The site on this MmcQ/YjbR family DNA-binding protein from Phenylobacterium sp. poses a mixed chemical problem. Its strands and loops present hydrophobic side chains among lysines and arginines, so a binder must cover nonpolar surface without stripping water from charges that it cannot pair. The binder here is a 124-residue nanobody.

Target sequence: MTSPPPAAVPQASALRAAIQAMPGAGGSPLALPSARGVTLWKVMGRMFAIQTDAPKNQSVILKCDPHLAEILKQQYAGVGHRSHLDRRFWISVTLDADVPLAETQRLVAHSYDLVRAGLTRKQKAELEALAT

Starting nanobody: QVQLQESGGGLVQAGGSLKLSCTASGLDILDFTMGWFRQIARKKREFVASIDFLDDEKNYLDSVKGRFIISRDDAKNTLYLQMNSLKPEDTAVYYCAAGGPFVPIRSPNDDNYWGQGTQVTVSS

Modelled complex:
Amino acid sequence: MTSPPPAAVPQASALRAAIQAMPGAGGSPLALPSARGVTLWKVMGRMFAIQTDAPKNQSVILKCDPHLAEILKQQYAGVGHRSHLDRRFWISVTLDADVPLAETQRLVAHSYDLVRAGLTRKQKAELEALAT
Amino acid sequence: QVQLQESGGGLVQAGGSLKLSCTASGLDILDFTMGWFRQIARKKREFVASIDFLDDEKNYLDSVKGRFIISRDDAKNTLYLQMNSLKPEDTAVYYCAAGGPFVPIRSPNDDNYWGQGTQVTVSS
């Protein structure tokens, strides 16, 4: 006798909720007709995640430390890259696959932190004001 | 209504310079990989340069490297192509394009937004 697997929150929904809790994070649809289901996630106008939530494509593109990116690509079939993007700094993560939700959540936070670190002093101060 | 509008083309002597502009309306160029293509008479449109929307990574056709510089001005929502040391073989109609993150911006694609083109003519 096998018990049913516990109910799982789809990773796309969990990631949207986690991102919406990040200071200054916001999303908008990509204004390209062939890109239905694509959300651009930004902090202070800088993109840190590109999320595709379509029936046969559940994925997110994230900024990532290059050393970590190479480790992740070797560890997970669900971690890759897009051919025309800078492969050193951006990875794609297939959702609801071999990458656990906790790991995907850490990678989204990692991307947000990397992009936030590159903001101007004024932008960082504006973010700190929102967090209080 | 998305629109890409090129300007800055014209006639120039070999060795001269031109700066092309592409002003966007109805989209934010920071959301797109922006690129320049050119069409030499009776040939297929070829990739010239692109600037990646994520990290401003720039890519160039080998024959223009060191002579052409792609850039953009976020505040003006405008893409530029500075063309230096122009040669007669650079004569073409130059097109601005906006493409998403899922298809390389190296070939003409119906999913891209396109400008109307601006003629560049380099005389000997």

All structures, and all verdicts on whether a mutation helps or harms binding, are computed rather than measured. Numbering is sequential along each chain and follows no antibody scheme.

In the starting model, the binder's CDR1 lies against target residues 30 to 32, Leu40 and Lys42. CDR2 covers target Met47, Ile50, Leu85 and Trp90, while CDR3 reaches from the loop around target Leu32 across Val38 and Ile50 to His84. Each mutant is made from the running best and compared with it.

## Mutant 1: D31W+D111M

The predicted consequence of D31W+D111M for complex formation is a large loss. Beforehand, binder Asp31 in CDR1 rests on target Leu40 and forms a salt bridge with Lys42, while binder Asp111 in CDR3 contacts target Ser34. The mutant cannot be placed reliably on the target. Losing the salt bridge is a plausible cause, but this pair does not separate the two mutations. The starting design stands.

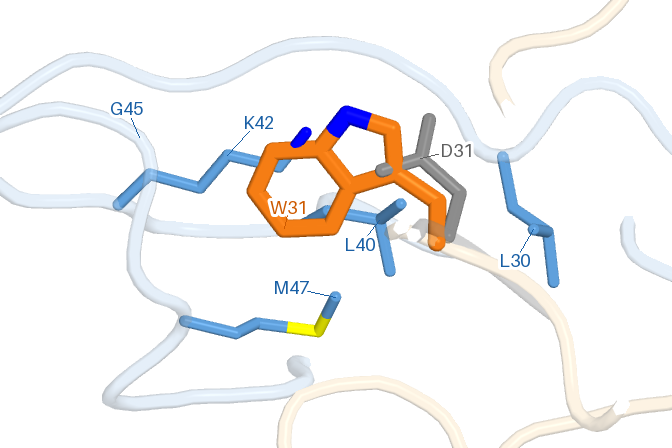
D31W, laid onto the earlier pose, near target Leu40 and Lys42, with the old side chain gray, the new one orange and target residues blue. Only one of the repeated predictions is pictured each time, with dashes for its possible hydrogen bonds; some don't hold up in repeat predictions, and the text doesn't count them.

## Mutant 2: F53A

The F53A mutant's predicted affinity rises above the running best. In CDR2, binder Phe53 lies against target Met47 and Ile50, whereas alanine only grazes Met47. Elsewhere, binder Asp52 gains packing and a salt bridge with target Arg87, and binder Asp55 is no longer close to the like charge of target Asp86. Target Leu85 exchanges binder Leu54 for Phe102 as a partner. Removing the ring seems to let the loop settle with better charge pairing. F53A is carried forward.

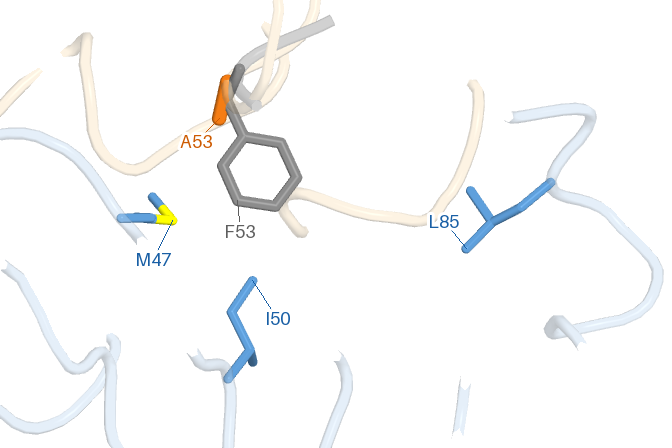
F53A beside target Met47, Ile50 and Leu85.

## Mutant 3: D31I

For D31I, modelled target affinity is far lower than that of the running best. Isoleucine could in principle pack against target Leu40, but it cannot replace the aspartate's salt bridge to target Lys42. No dependable binding arrangement emerges, and the mutation is dropped.

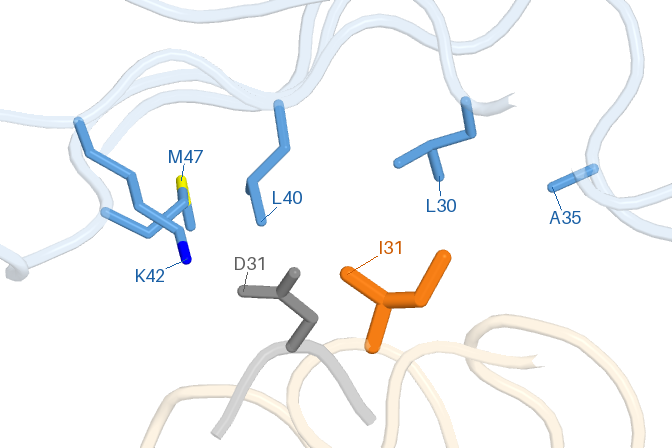
D31I with target Leu30, Leu40, Lys42 and Met47.

## Mutant 4: D52M

Carrying D52M, the modelled complex appears less stable than the running best. Binder Asp52 in CDR2 pairs with target Arg87, whereas methionine finds no lasting contact. The nanobody also shifts, and its Asp55 stops packing against target Trp90. The charge pair may help to position CDR2, and aspartate stays.

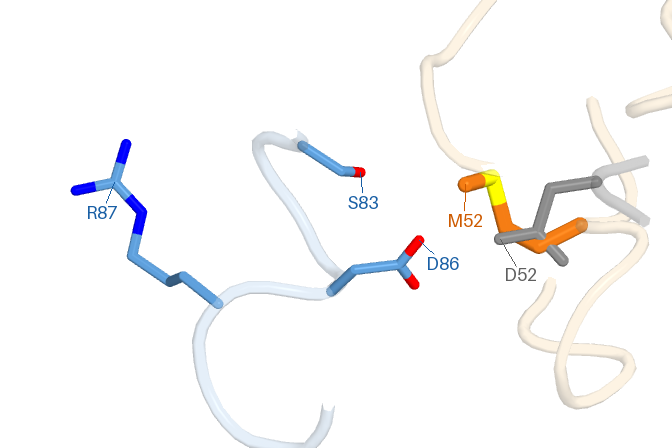
D52M near target Ser83, Asp86 and Arg87.

## Mutant 5: L54Y

The computed effect of L54Y on binding is a large reduction. Binder Leu54 in CDR2 sits against target Met47 and Trp90, and with tyrosine there the nanobody has no well-defined placement. The longer, rigid ring may not fit, or its hydroxyl may be costly to bury. Leucine is retained.

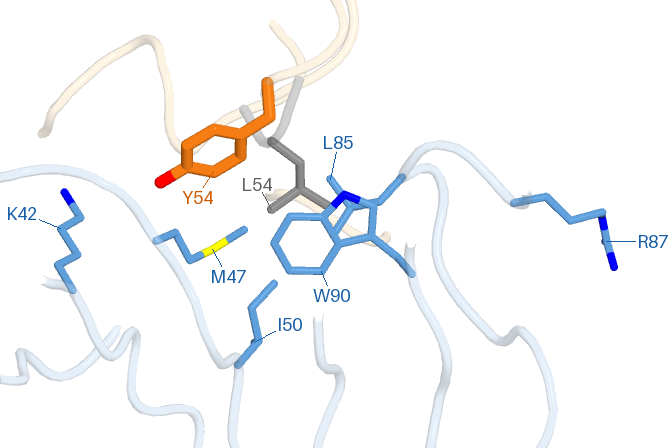
L54Y among target Met47, Ile50, Leu85 and Trp90.

## Mutant 6: D28Y+D52S

D28Y+D52S brings a predicted loss in complex formation. Binder position 28 in CDR1 only brushes target Lys42, as either aspartate or tyrosine. Binder Ser52 gives up the hold on target Arg87, while binder Asp55 loses its hydrogen bond and packing with target Trp90 and again approaches target Asp86. The resemblance to D52M suggests that position 52 is responsible, although D28Y may contribute. Neither is kept.

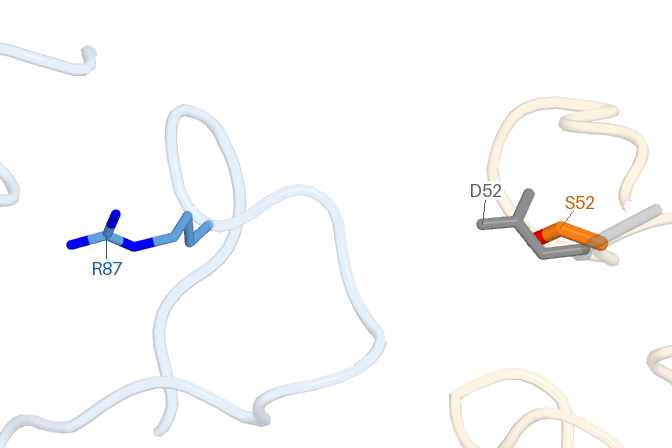
D52S and target Arg87.

## Mutant 7: V103I

The V103I mutant's affinity is expected to stay about level with the running best. Binder Val103 in CDR3 leans on target His84, while isoleucine makes only glancing contact with His84 and Leu85. Packing between binder Asp52 and target Arg87 is also lost. The extra carbon apparently buries little useful surface, and valine remains.

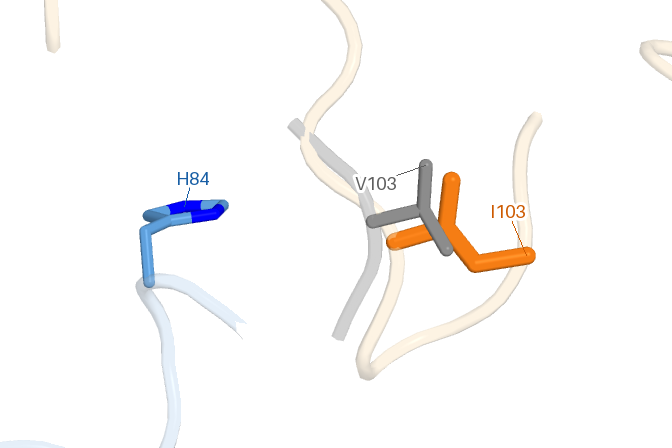
V103I next to target His84.

## Mutant 8: L54F

With L54F, predicted target affinity is far lower than in the running best. Leucine's contacts with target Met47 and Trp90 give way to a complex that cannot be modelled with confidence. Phenylalanine lacks tyrosine's hydroxyl yet fares similarly, which points to the size or shape of the ring. The mutation is discarded.

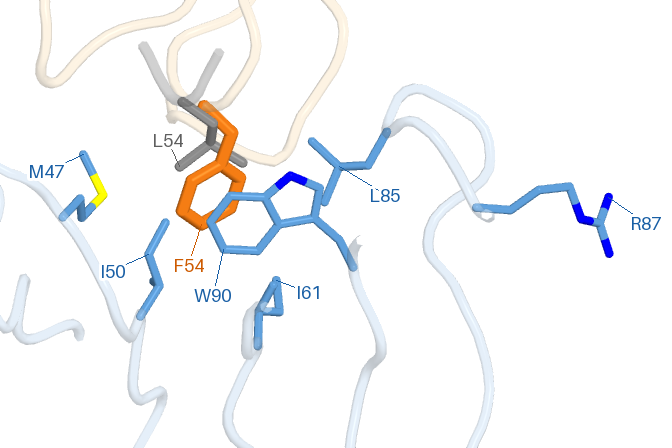
L54F among target Met47, Ile50, Ile61 and Trp90.

## Mutant 9: L54W

Carrying L54W, the computed complex appears much less stable than the running best. The new tryptophan touches target Met47, Ile50 and His84 but not Trp90, and binder Asp111 gains a hydrogen bond to target Ser34. However, binder Asp55 loses its hydrogen bond and packing with target Trp90, and binder Phe102 leaves target Leu85. The bulky ring seems to make its contacts at its neighbours' expense, so leucine again stays.

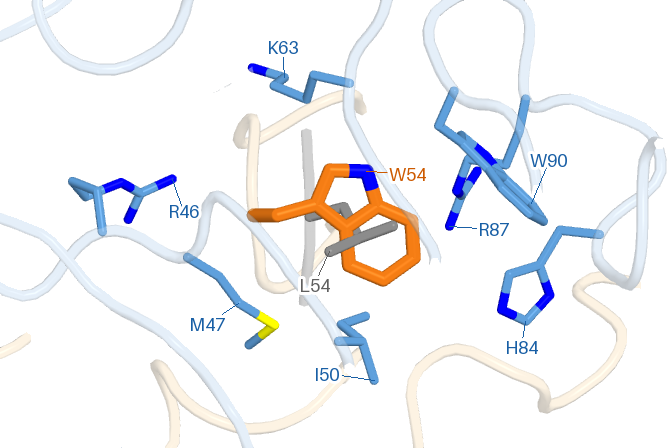
L54W with target Met47, Ile50, His84 and Trp90.

## Mutant 10: D31N

Judged against the running best, D31N greatly reduces predicted binding. Asparagine nearly matches aspartate in shape and can still form hydrogen bonds, yet the mutant finds no reliable position on the target. This implies that the negative charge facing target Lys42 is what matters at binder position 31. Aspartate is kept.

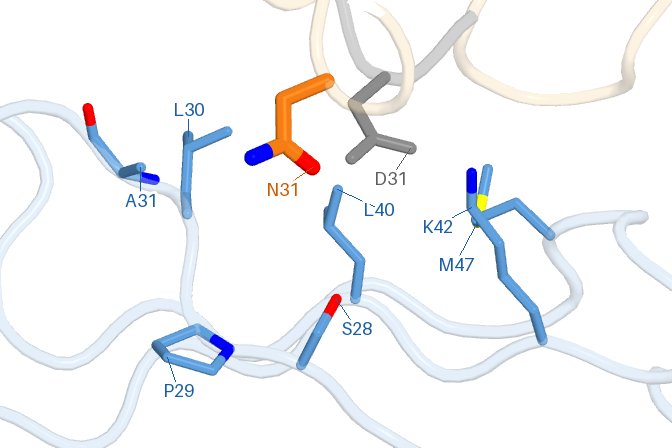
D31N near target Leu30, Leu40 and Lys42.

## Mutant 11: G100A

For complex formation, G100A yields a predicted gain. Binder Gly100 in CDR3 skims target Leu32, and alanine lightly touches Leu30 as well, while binder Asp52 loses its packing against target Arg87 but keeps the salt bridge. These small changes do not explain the gain. One possibility is that alanine restricts the backbone and lowers the cost of ordering the loop. G100A joins F53A in the running best.

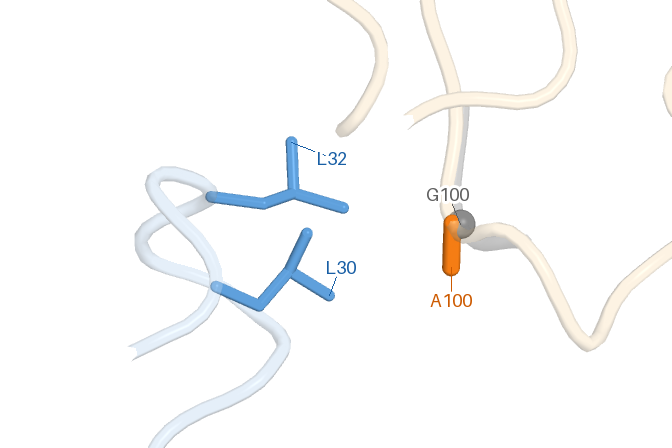
G100A beside target Leu30 and Leu32.

## Mutant 12: D31F

The D31F mutant's computed affinity sinks far below the running best. An uncharged ring replaces the aspartate that contacts target Leu40 and Lys42, and no trustworthy bound structure results. As with isoleucine, hydrophobic surface seems unable to substitute for the salt bridge. The mutation is dropped.

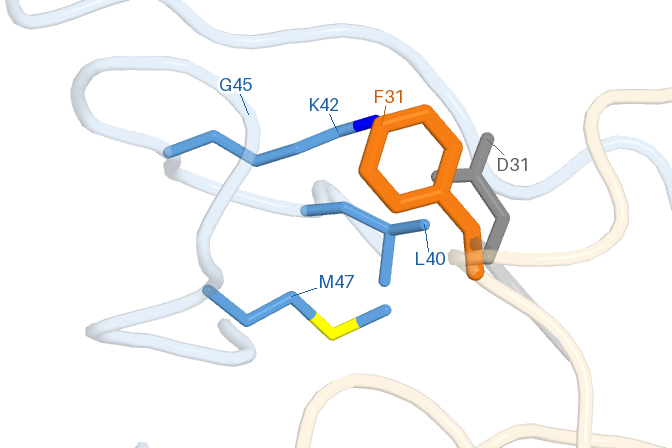
D31F, laid onto the earlier pose, with target Leu40, Lys42, Gly45 and Met47.

## Mutant 13: D55E

For D55E, modelled target affinity is similar to that of the running best. At this CDR2 position, glutamate preserves aspartate's hydrogen bond and packing with target Trp90, and its longer reach adds a salt bridge to target Lys63. The cost of desolvating the charges and fixing a more flexible side chain may cancel the benefit. The running best is unchanged.

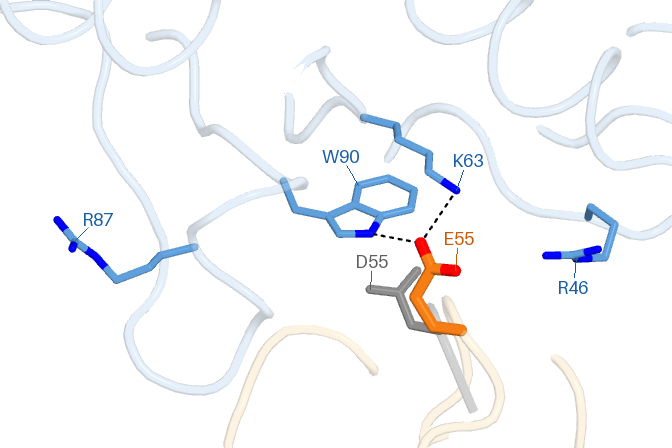
D55E with target Arg46, Lys63, Arg87 and Trp90.

## Mutant 14: D55E+F102W

Carrying D55E+F102W, the predicted complex appears more stable than the running best. Binder Glu55 again pairs with target Lys63 and hydrogen-bonds to Trp90. In CDR3, binder Phe102 contacts target Leu30, Val38, Ile50, Ile61 and Arg82, and tryptophan keeps all of these while adding Ala35. Because D55E alone is neutral, the gain probably comes from the indole filling this largely nonpolar pocket more completely, although it could depend on Glu55 being present. Both mutations are carried forward.

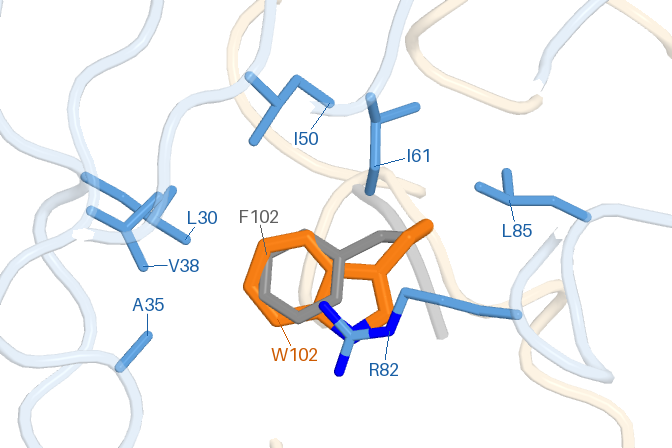
F102W among target Leu30, Ala35, Val38, Ile50, Ile61 and Arg82.

## Mutant 15: D111T

The computed effect of D111T on binding is roughly neutral. Threonine gives up the aspartate's contact with target Ser34. Binder Asn112 comes to rest on target Leu32, binder Tyr113 leaves target Pro33, and binder Arg72 nears the like charge of target Arg46. These changes appear to balance, suggesting that the Ser34 contact is dispensable. D111T is not adopted.

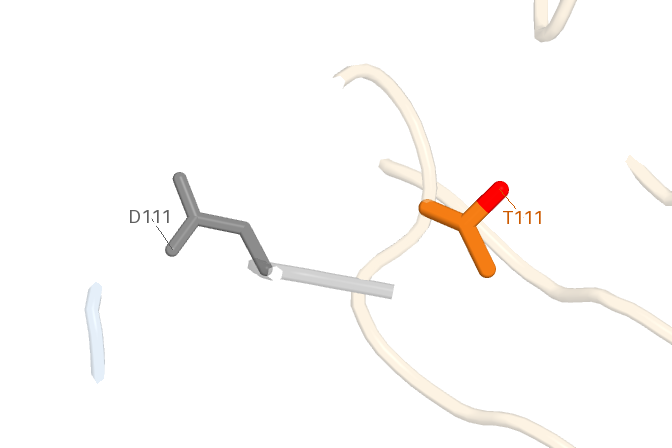
D111T, with the old binder laid onto the new pose and no target residue close enough to draw.

## Mutant 16: L54V+P104N

L54V+P104N makes essentially no predicted difference to complex formation. Binder Val54 keeps leucine's contacts with target Met47 and Trp90 and adds Leu85, while binder Asn104 in CDR3 lies against target His84 as proline does. Binder Trp102 gains a backbone-to-backbone hydrogen bond with target His84 but leaves Arg82, and binder Asp52 loses its salt bridge to target Arg87. A smaller aliphatic residue thus seems tolerated at position 54, at least in this pairing. Neither mutation is kept.

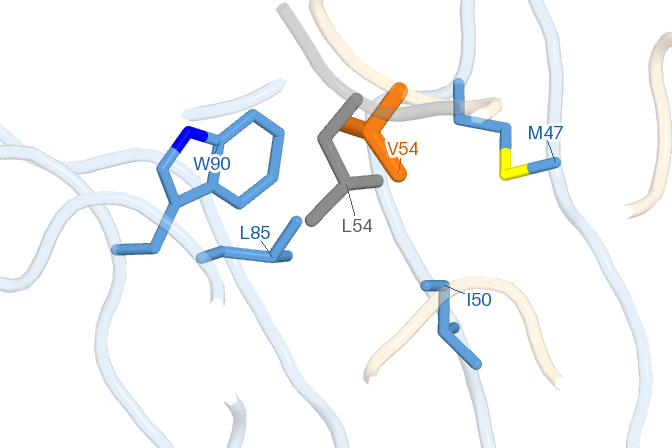
L54V among target Met47, Ile50, Leu85 and Trp90.

## The overall best design

The overall best is F53A+D55E+G100A+F102W, which is predicted to bind far better than the starting nanobody and has a confidently modelled interface.

Final sequence: QVQLQESGGGLVQAGGSLKLSCTASGLDILDFTMGWFRQIARKKREFVASIDALEDEKNYLDSVKGRFIISRDDAKNTLYLQMNSLKPEDTAVYYCAAGAPWVPIRSPNDDNYWGQGTQVTVSS

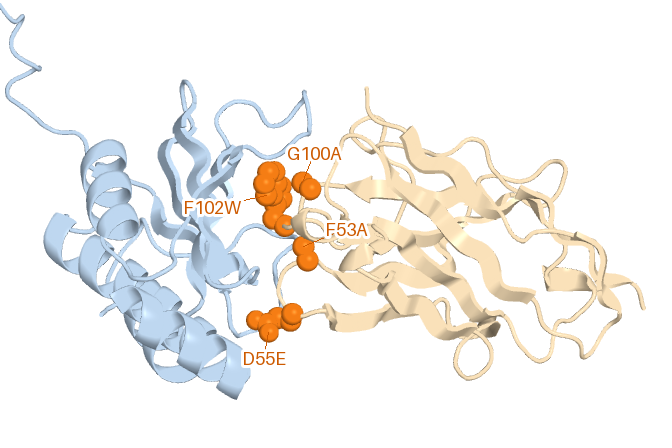
The whole final complex, with the target pale blue, the binder pale orange and the side chains that differ from the start as orange spheres.

The predictions favor a closely fitted hydrophobic core bordered by acidic side chains. In the core, they favor a large aromatic at binder position 102, against target Val38, Ile50 and Ile61, and a modest aliphatic at position 54, against target Met47 and Trp90. Alanine is preferred to phenylalanine at binder position 53 and to glycine at position 100. Binder Phe32, Pro101 and Tyr113 cover target residues 30 to 33, and binder Glu57 pairs with target Arg87, but no mutant tests these positions.

Among the binder's acids, the predictions depend most on Asp31 opposite target Lys42. They also favor Asp52 near target Arg87, although one double mutant loses that salt bridge without a net penalty, and they accept either acid at position 55 beside target Trp90. Binder positions 103, 104 and 111 look more permissive. The changes to avoid, by these predictions, are removing the charge at position 31 or 52 and placing an aromatic ring at position 54.